# Reading a nanobody interface on a CheW-like domain

The starting design was a 114-residue nanobody, modelled with all three binding loops (CDR1, CDR2 and CDR3) against a CheW-like domain-containing protein from Terrilactibacillus. Everything described here, from structures to outcomes, came from computational prediction, and real binding may differ.

Target sequence: MDTMQHANNDTLSDSTYIFFDVGEHRLGLWLQYVQEIIQPILCFSVPDTHDHLKGFIRLRDQVIPLIDLPKLIQVESNPHDPEDQKYIICKIDRQTIAFDIHQIHDFVELKMDHIEKSSSNPICPSSIASTEYRMDDQSIPLLNPDQILRLVKELNRQVRQRYVMGEKGVKPRT

Starting nanobody: QVQLVESGGGLVQAEGSLRLSCLVSGDVFQLLLMGWYRQAPGKQREFVARITWDDSTKYADSVRGRFTISKDNSKKTLYLQMGSLQPEDTAVYYCRLVQLGDYWGQGTQVTVSS

Predicted complex (target, then binder):
Amino acid sequence: MDTMQHANNDTLSDSTYIFFDVGEHRLGLWLQYVQEIIQPILCFSVPDTHDHLKGFIRLRDQVIPLIDLPKLIQVESNPHDPEDQKYIICKIDRQTIAFDIHQIHDFVELKMDHIEKSSSNPICPSSIASTEYRMDDQSIPLLNPDQILRLVKELNRQVRQRYVMGEKGVKPRT
Amino acid sequence: QVQLVESGGGLVQAEGSLRLSCLVSGDVFQLLLMGWYRQAPGKQREFVARITWDDSTKYADSVRGRFTISKDNSKKTLYLQMGSLQPEDTAVYYCRLVQLGDYWGQGTQVTVSS
């Protein structure tokens, strides 16, 4: 008799991911990054930021960048059902960012030997999802929030360079 | 930082009931994914029940129909209502949170006498 029955915690372990949808595409995110899931709240758009940054949200005492995942993976920005729309709040070291997503799907414990490097995902470039989870007849990109944050910061730096040309360097505010 | 503290264990007669609580302290604003596990002497720790942020639940077959998991976000507290207790339910019960980490409580003893 296999003792895995009593250890069947396939939805509650350190390999647990949240699966969610953006348009017709399913994506995964390691639950160790996830602080909370909230209903959409007012987003402030700010000039001089890259288009993949939808803007900023104020959550309690924090101002948090909101990443436009639909735009980042080039799908429709509006959810099929607006009531299903959520923001996923992630924490990376000392930084907090939010993802705009269309629908939460499930919490899933992944089999680690089914996580593979991805270099040819047609909708998620490897710069935001360097791994994927292999399932029966589909592969689910696994987002790397650290890679996404680095990408957004670099793109914003390039936009800011256009604004501050001819001046001494101006440090951004946090 | 995040700490989980179980309470409500004790000695109870067979067919009795107990309610376990798990208080979460620290910078936690939402109970995202929590569960109960138990470990009897000489046995491996086993899954009992889990609950998600939207109150979706899952139970081990051995406790379905007798145990109920619930939570209260405002109190940062996870509950396990245990009914129709049997001697084989005797174990240390552990609370677990998987959210920005993997956190376990110290456990609370439940002893069911015949």
């Amino acid at each position: 008799m296999d003792t895995m029955q009593h250890a069947n915690n396939d939805t509650l372990s350190d390999s647990t991911y949240i699966f969610f949808d953006v348009g017709e595409h399913r994506l995964g995110l390691w639950l160790q990054y996830v602080q909370e899931i909230i209903q959409p709240i007012l987003c402030f758009s700010v000039p001089d930021t890259h288009d993949h940054l939808k803007g900023f949200i104020r959550l309690r005492d924090q101002v948090i960048p909101l990443i436009d995942l639909p735009k980042l993976i080039q799908v429709e920005s509006n959810p099929h059902d607006p009531e299903d729309q959520k923001y996923i709040i992630c924490k990376i070291d000392r930084q907090t960012i939010a993802f705009d997503i269309h629908q939460i799907h499930d919490f899933v414990e992944l089999k680690m030997d089914h996580i593979e490097k991805s270099s040819s995902n047609p909708i998620c470039p490897s710069s935001i999802a360097s791994t994927e989870y292999r399932m029966d007849d589909q592969s689910i990109p696994l987002l790397n929030p650290d890679q996404i944050l680095r990408l957004v910061k670099e793109l914003n730096r390039q936009v800011r360079q256009r604004y501050v040309m001819g001046e001494k360097g101006v440090k951004p505010r946090t | 930082q995040v700490q989980l503290v179980e309470s409500g264990g004790g000695l109870v007669q067979a067919e009795g009931s107990l309610r376990l609580s798990c208080l979460v302290s620290g910078d936690v604003f939402q109970l995202l994914l929590m569960g109960w596990y138990r470990q009897a002497p000489g046995k491996q720790r086993e899954f009992v029940a889990r609950i998600t942020w939207d109150d979706s639940t899952k139970y081990a077959d051995s406790v379905r129909g007798r145990f109920t998991i619930s939570k209260d976000n405002s109190k940062k507290t996870l509950y396990l209502q245990m009914g129709s207790l049997q001697p084989e339910d005797t174990a240390v019960y552990y609370c677990r949170l998987v959210q920005l980490g993997d956190y376990w409580g110290q456990g609370t003893q439940v002893t069911v006498s015949s």

Residues are numbered sequentially along each chain, without an antibody scheme. The binder's Leu32, Leu33, Thr52, Trp53 and Val98 covered a hydrophobic patch formed by target Leu31, Val34, Ile37, Ile104 and Phe107. In CDR1, Phe29 lay against target Arg60, while Gln30 touched target Glu36 and hydrogen-bonded to the backbone of target Ile37. In CDR3, Gln99, Leu100 and Gly101 ran alongside target residues 32 to 35.

Each candidate was compared with its parent, the best design up to that point. Mutations always refer to the binder.

## CDR3 and the outer edge of CDR1

The first candidate, Leu100→Ile/Gly101→Phe in CDR3, was computed to be strongly unfavorable. Leu100 had rested on target Tyr33, Val34 and Gln35, and the backbone of Gly101 had hydrogen-bonded to target Gln32. The candidate had no reliable pose. Isoleucine branches close to the backbone and phenylalanine lacks glycine's flexibility, so either could have disturbed the loop.

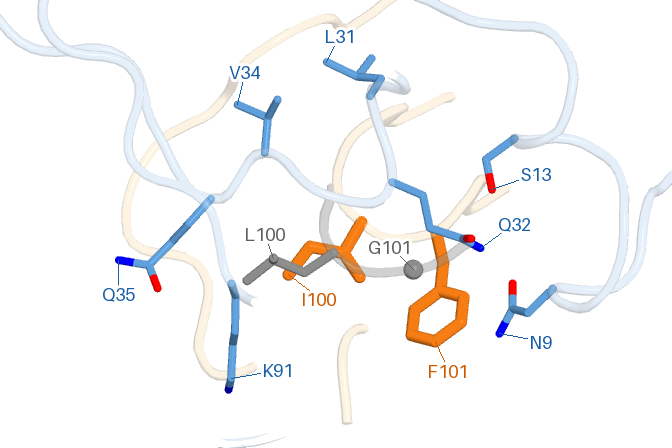
Leu100→Ile/Gly101→Phe near target Gln32, Val34 and Gln35, with old side chains in gray, new ones in orange and target residues in blue. Only one of the repeated predictions is pictured each time, with dashes for its possible hydrogen bonds; the text follows the consensus of the predictions, so the two can differ.

Phe29→Pro in CDR1 was computed to be favorable and became the parent. Where phenylalanine had leaned on target Arg60, proline sat against target Gln35 and Glu36. The binder shifted and gave up the hydrogen bond from Gly101 to target Gln32. The compact ring may have let CDR1 settle better against this strand.

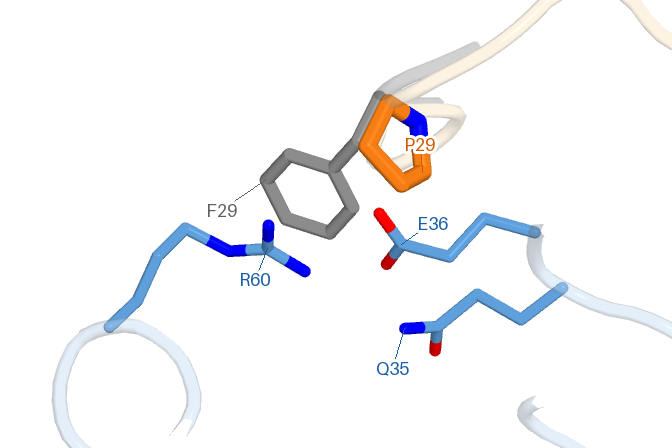
Phe29→Pro with target Gln35, Glu36 and Arg60.

At the same position, Pro29→Ser was computed to be highly unfavorable. Proline's contacts with target Gln35 and Glu36 gave way to an uncertain placement of the whole binder. Small, polar serine probably offered too little packing surface compared with either ring.

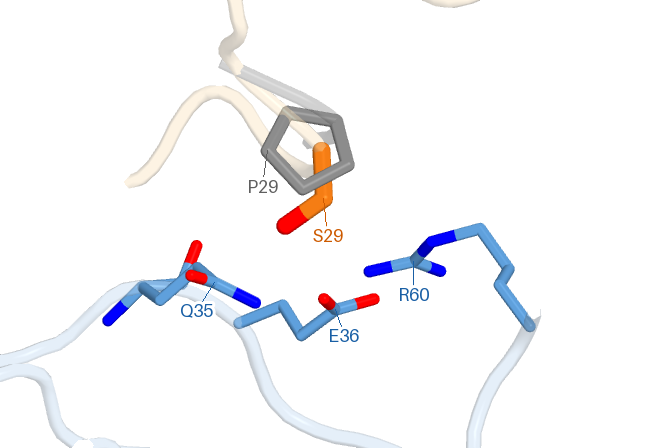
Pro29→Ser laid onto the parent's pose, beside target Gln35, Glu36 and Arg60.

Asp27→Leu, also in CDR1, was computed to be neutral, so the parent stood. The pose moved, but neither residue made lasting contact with the target, which probably explains why exchanging a charge for a hydrophobic group mattered so little.

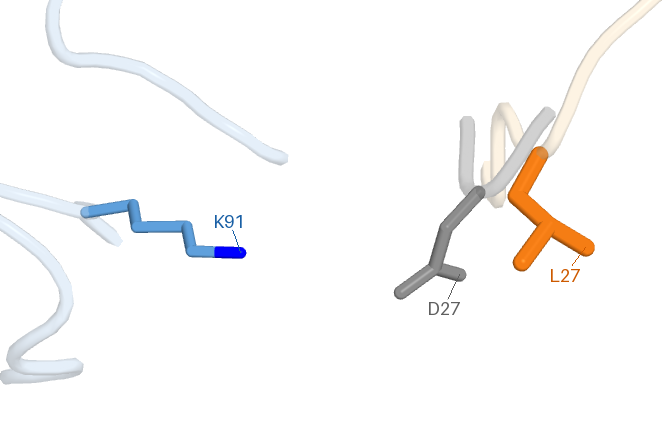
Asp27→Leu with target Lys91.

## Around target Ile37, Phe107 and Arg60

In CDR2, Trp53→Tyr was computed to be favorable and was carried forward. Tyrosine kept tryptophan's contacts with target Ile37 and Phe107 but no longer reached Ile104. As the pose adjusted, binder Val98 met target Thr16, Gln99 packed against target Gln35, and Leu100 gained a backbone hydrogen bond with target Leu31. The smaller aromatic ring may have allowed CDR3 to seat more closely.

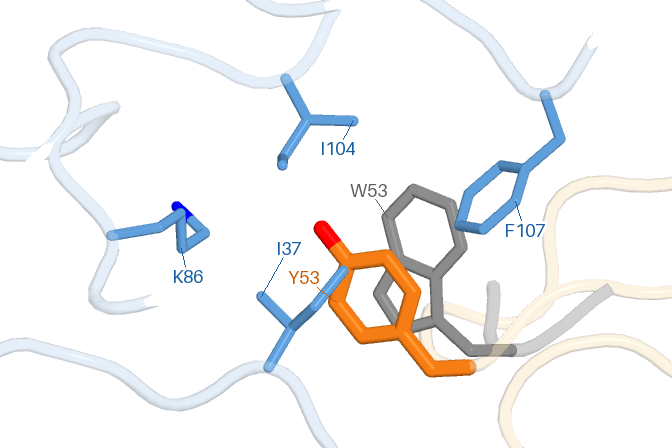
Trp53→Tyr among target Ile37, Ile104 and Phe107.

The pair Leu33→Ile/Thr52→Pro, spanning CDR1 and CDR2, was computed to be strongly unfavorable. Locally little changed: both positions still touched target Phe107, and position 33 still touched target Leu31. However, the binder moved, losing the salt bridge from its Arg50 to target Asp106, the packing of Gln99 on target Gln35, and the backbone bond from Leu100 to target Val34. Either substitution could have strained the backbone and displaced distant contacts.

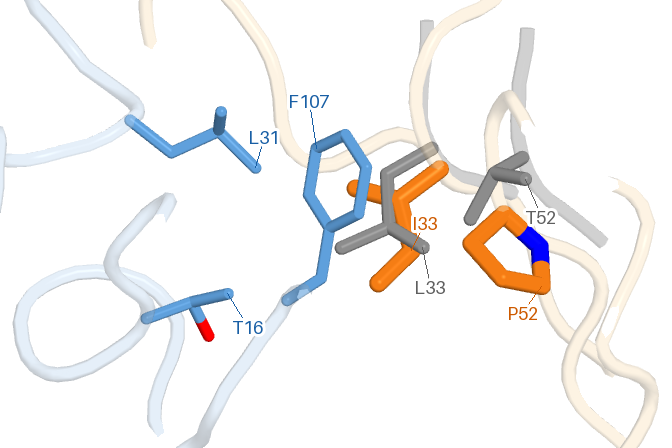
Leu33→Ile/Thr52→Pro near target Thr16, Leu31 and Phe107.

Pro29→His was computed to be about neutral, and proline stayed. Histidine left target Gln35 and Glu36 for Arg60, the partner phenylalanine had used. This suggested that proline's rigidity was not essential and that a ring could find useful packing on either side.

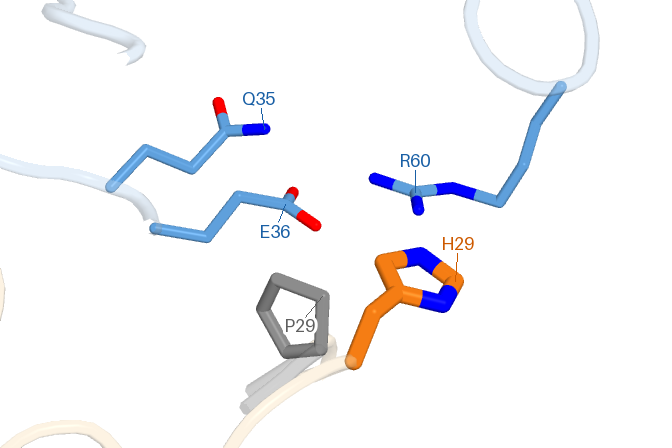
Pro29→His with target Gln35, Glu36 and Arg60.

For Tyr53→Arg, the computed effect was highly unfavorable. Tyrosine had covered target Ile37 and Phe107, whereas arginine yielded no dependable pose. A flexible, charged side chain was probably a poor substitute for a flat ring on this nonpolar surface.

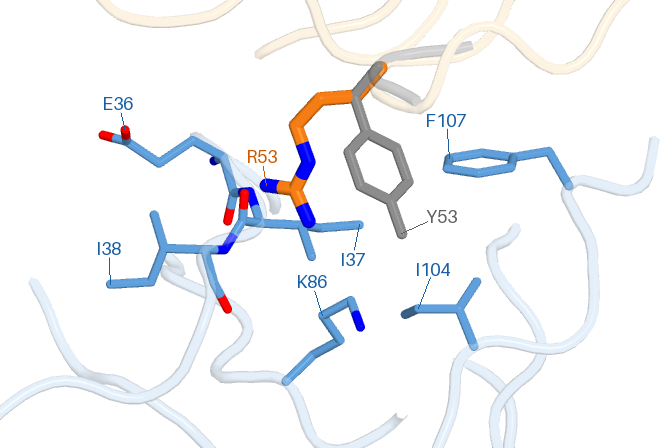
Tyr53→Arg laid onto the parent's pose, near target Ile37, Lys86, Ile104 and Phe107.

## The CDR3 backbone and the acidic residues flanking Phe107

Leu100→Gln was computed to be unfavorable. Leucine had packed against target Tyr33, Val34, Gln35 and Lys91, with backbone hydrogen bonds to target Leu31 and Val34. In a shifted pose, glutamine retained only the Val34 bond and the Gln35 contact, and neighboring Gln99 lost its packing too. Leucine's nonpolar bulk seemed to help hold the loop in place.

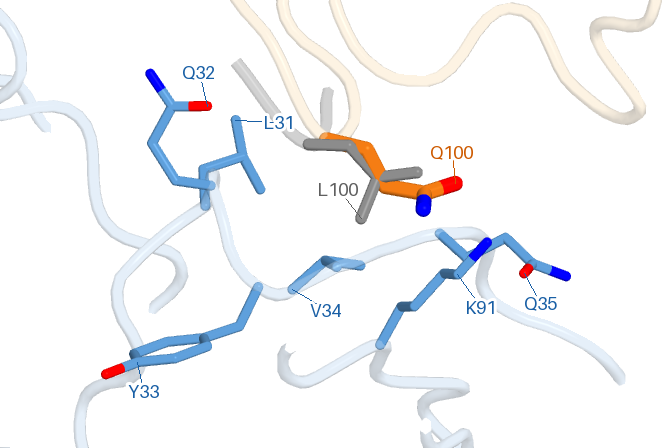
Leu100→Gln beside target Leu31, Tyr33, Val34, Gln35 and Lys91.

Together, Leu33→Tyr/Lys58→Arg were computed to be favorable, giving a new parent. The binder's Tyr33 preserved leucine's contacts with target Leu31 and Phe107, added target Thr16, and hydrogen-bonded to target Glu109. In CDR2, arginine kept the salt bridge that lysine had made with target Asp106. Leu100 lost its backbone bond to target Leu31. Tyrosine suits a place where a hydrophobic patch borders an acid, but the gain could not be assigned to either mutation alone.

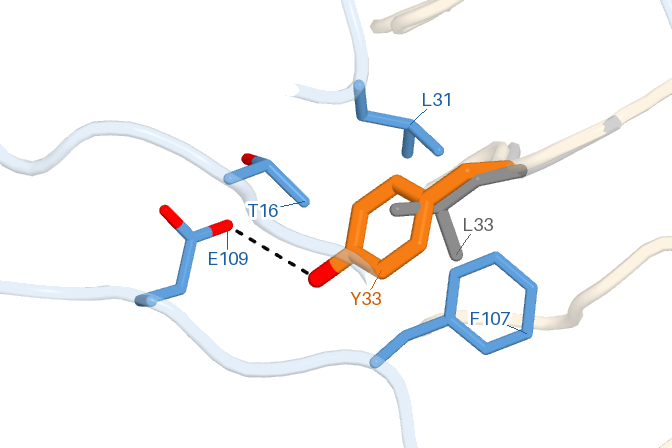
Leu33→Tyr near target Thr16, Leu31, Phe107 and Glu109.

Arg58→Gly was computed to be strongly unfavorable. The salt bridge to target Asp106 disappeared, and glycine made no stable contact in its place. That charge pair was probably important, although added backbone flexibility may also have hurt.

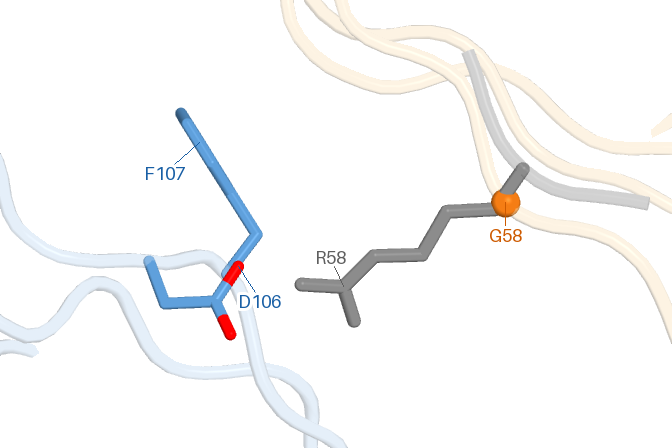
Arg58→Gly with target Asp106 and Phe107.

Back in CDR3, Leu100→Asn was computed to be unfavorable. In this parent, leucine made backbone hydrogen bonds with target Gln32 and Val34 and packed on target Val34, Gln35 and Lys91. Asparagine still hydrogen-bonded to both backbone partners but packed only on Lys91. Polar bonding apparently did not make up for the missing nonpolar surface.

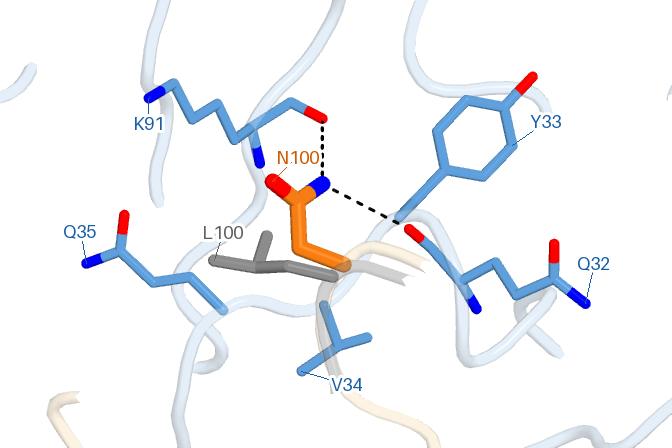
Leu100→Asn beside target Gln32, Val34, Gln35 and Lys91.

Val98→Ala, two residues earlier, was computed to be essentially neutral and was not kept. Position 98 traded target Leu31 for Thr16. The binder's Tyr33 gained packing on target Glu109, Tyr53 reached target Ile104, and Leu100 regained its backbone bond to target Leu31. Meanwhile, binder Leu32 came away from target Leu31 and Phe107, and Arg50 lost its salt bridge. These gains and losses may have cancelled.

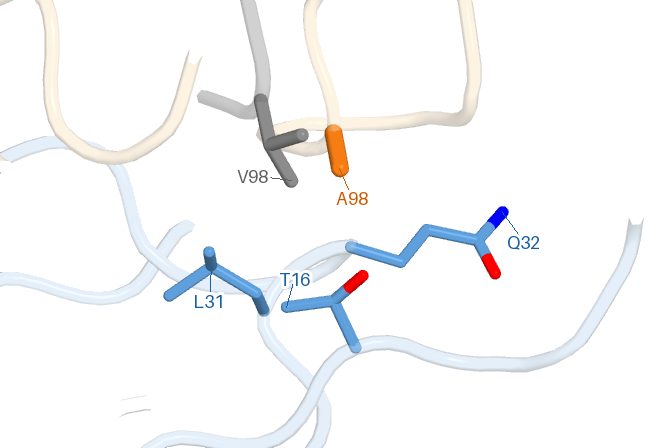
Val98→Ala near target Thr16, Leu31 and Gln32.

The computed effect of Thr52→Leu/Leu100→Ser was very unfavorable. Position 52 still touched target Phe107, but serine kept only the backbone bond to target Val34 and none of leucine's packing. Binder Val98 picked up target Gln32, while Tyr33 lost target Phe107 and Arg50 lost target Asp106. The result fitted the other polar replacements at position 100, though crowding by Leu52 could have contributed.

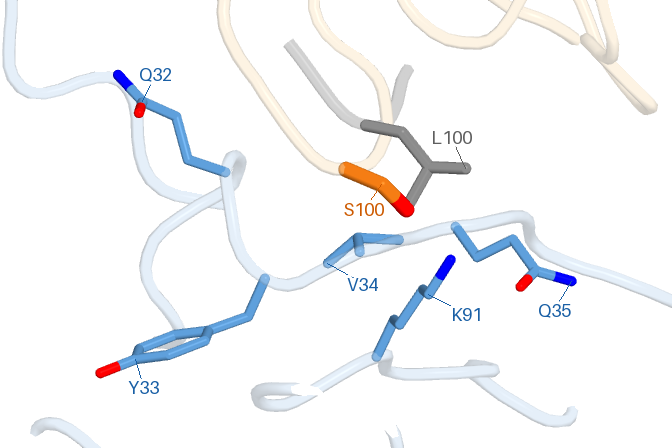
Leu100→Ser beside target Gln32, Val34, Gln35 and Lys91.

## The hydrophobic patch and the adjoining strand

Tyr53→Gln was computed to be strongly unfavorable. With the ring removed from target Ile37 and Phe107, the binder could not be placed with confidence. Because glutamine is uncharged, this pointed to the loss of aromatic packing as the problem it shared with arginine.

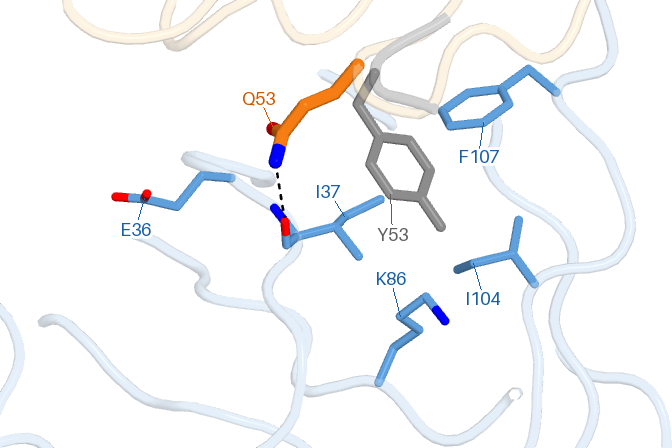
Tyr53→Gln near target Glu36, Ile37, Ile104 and Phe107.

Tyr53→Lys/Asp102→Gly was computed to be highly unfavorable. Lysine made no steady contact where tyrosine had covered target Ile37 and Phe107, and glycine lost the faint contact that Asp102 in CDR3 had with target Gln32. The binder shifted, separating its Leu32 from target Leu31 and breaking the salt bridges from Arg58 to target Asp106 and from Arg96 to target Glu109. Earlier results made position 53 the likelier cause, without clearing position 102.

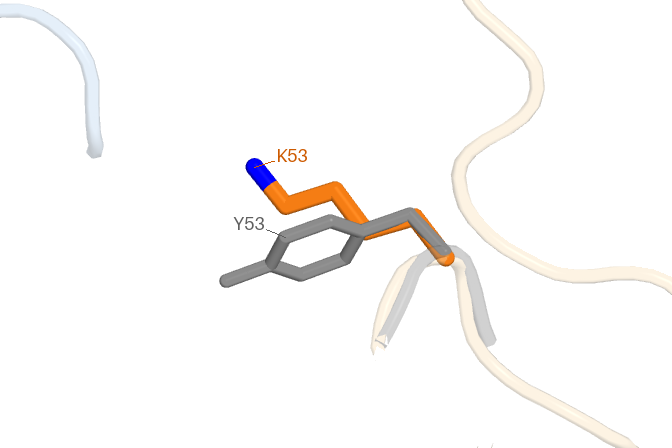
Tyr53→Lys, with the parent laid onto the new pose and no target residue close enough to be drawn.

In CDR1, Leu32→Lys/Tyr33→Phe was computed to be strongly unfavorable. The binder's Leu32 had nestled among target Leu31, Val34, Ile37 and Phe107, and its Tyr33 had hydrogen-bonded to target Glu109. No trustworthy pose emerged. Burying a lysine charge is usually costly, and phenylalanine lacks the hydroxyl needed for that bond, but the two effects were not separated.

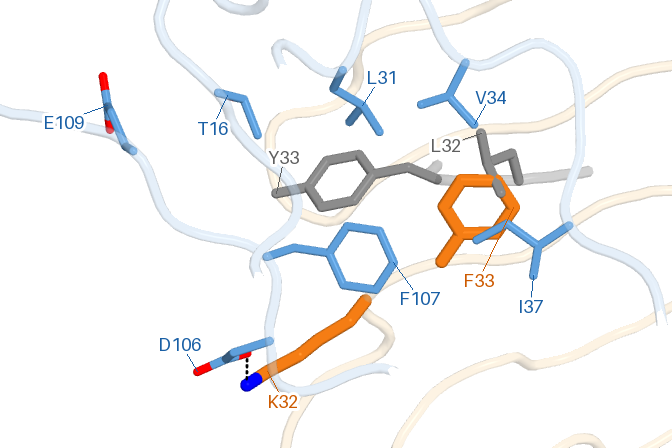
Leu32→Lys/Tyr33→Phe among target Leu31, Val34, Ile37, Phe107 and Glu109.

Leu100→Gln, now made in the parent carrying Tyr33 and Arg58, was computed to be strongly unfavorable. Glutamine kept the backbone bond to target Val34 and the contacts with target Gln35 and Lys91, but lost the Val34 packing and the backbone bond to target Gln32. A new hydrogen bond from binder framework residue Tyr37 to target Glu109 did not compensate. The contacts did not explain why the penalty was larger this time.

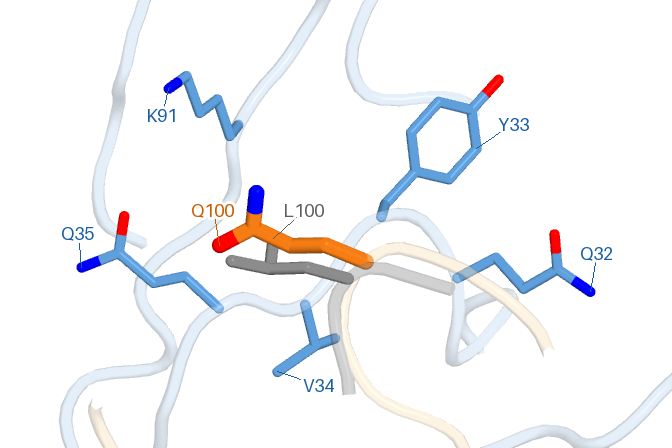
Leu100→Gln beside target Gln32, Tyr33, Val34, Gln35 and Lys91.

## The interface as a whole

The best design carried Phe29→Pro/Leu33→Tyr/Trp53→Tyr/Lys58→Arg. It was computed to be far more favorable than the start, with a confidently predicted interface.

Final nanobody: QVQLVESGGGLVQAEGSLRLSCLVSGDVPQLLYMGWYRQAPGKQREFVARITYDDSTRYADSVRGRFTISKDNSKKTLYLQMGSLQPEDTAVYYCRLVQLGDYWGQGTQVTVSS

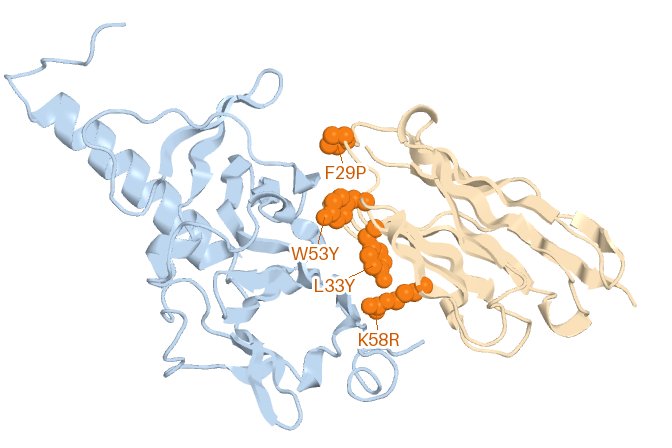
The final complex, with the target in pale blue, the binder in pale orange and side chains that differ from the start as orange spheres.

The predictions favored nonpolar cover over target Leu31, Val34, Ile37 and Phe107. Binder Leu32 sat in the middle of that patch, with an aromatic ring at position 53, where tyrosine outperformed tryptophan. At the rim, the favored design placed its Tyr33 and Arg96 against target Glu109, and Arg50 and Arg58 against target Asp106.

Along target residues 32 to 37, the predictions favored Leu100, which combined backbone hydrogen bonds with nonpolar packing, and proline or histidine at binder position 29. Gln30, Gln99 and Gly101 also bonded to the target backbone but were never varied alone. Binder positions 27 and 98 each tolerated the one change tried.

The predictions argued against serine at position 29, non-aromatic polar or charged residues at 53, glycine at 58 and polar side chains at 100. Lysine at 32, proline or leucine at 52 and phenylalanine at 101 also merit caution, though each was seen only alongside another mutation.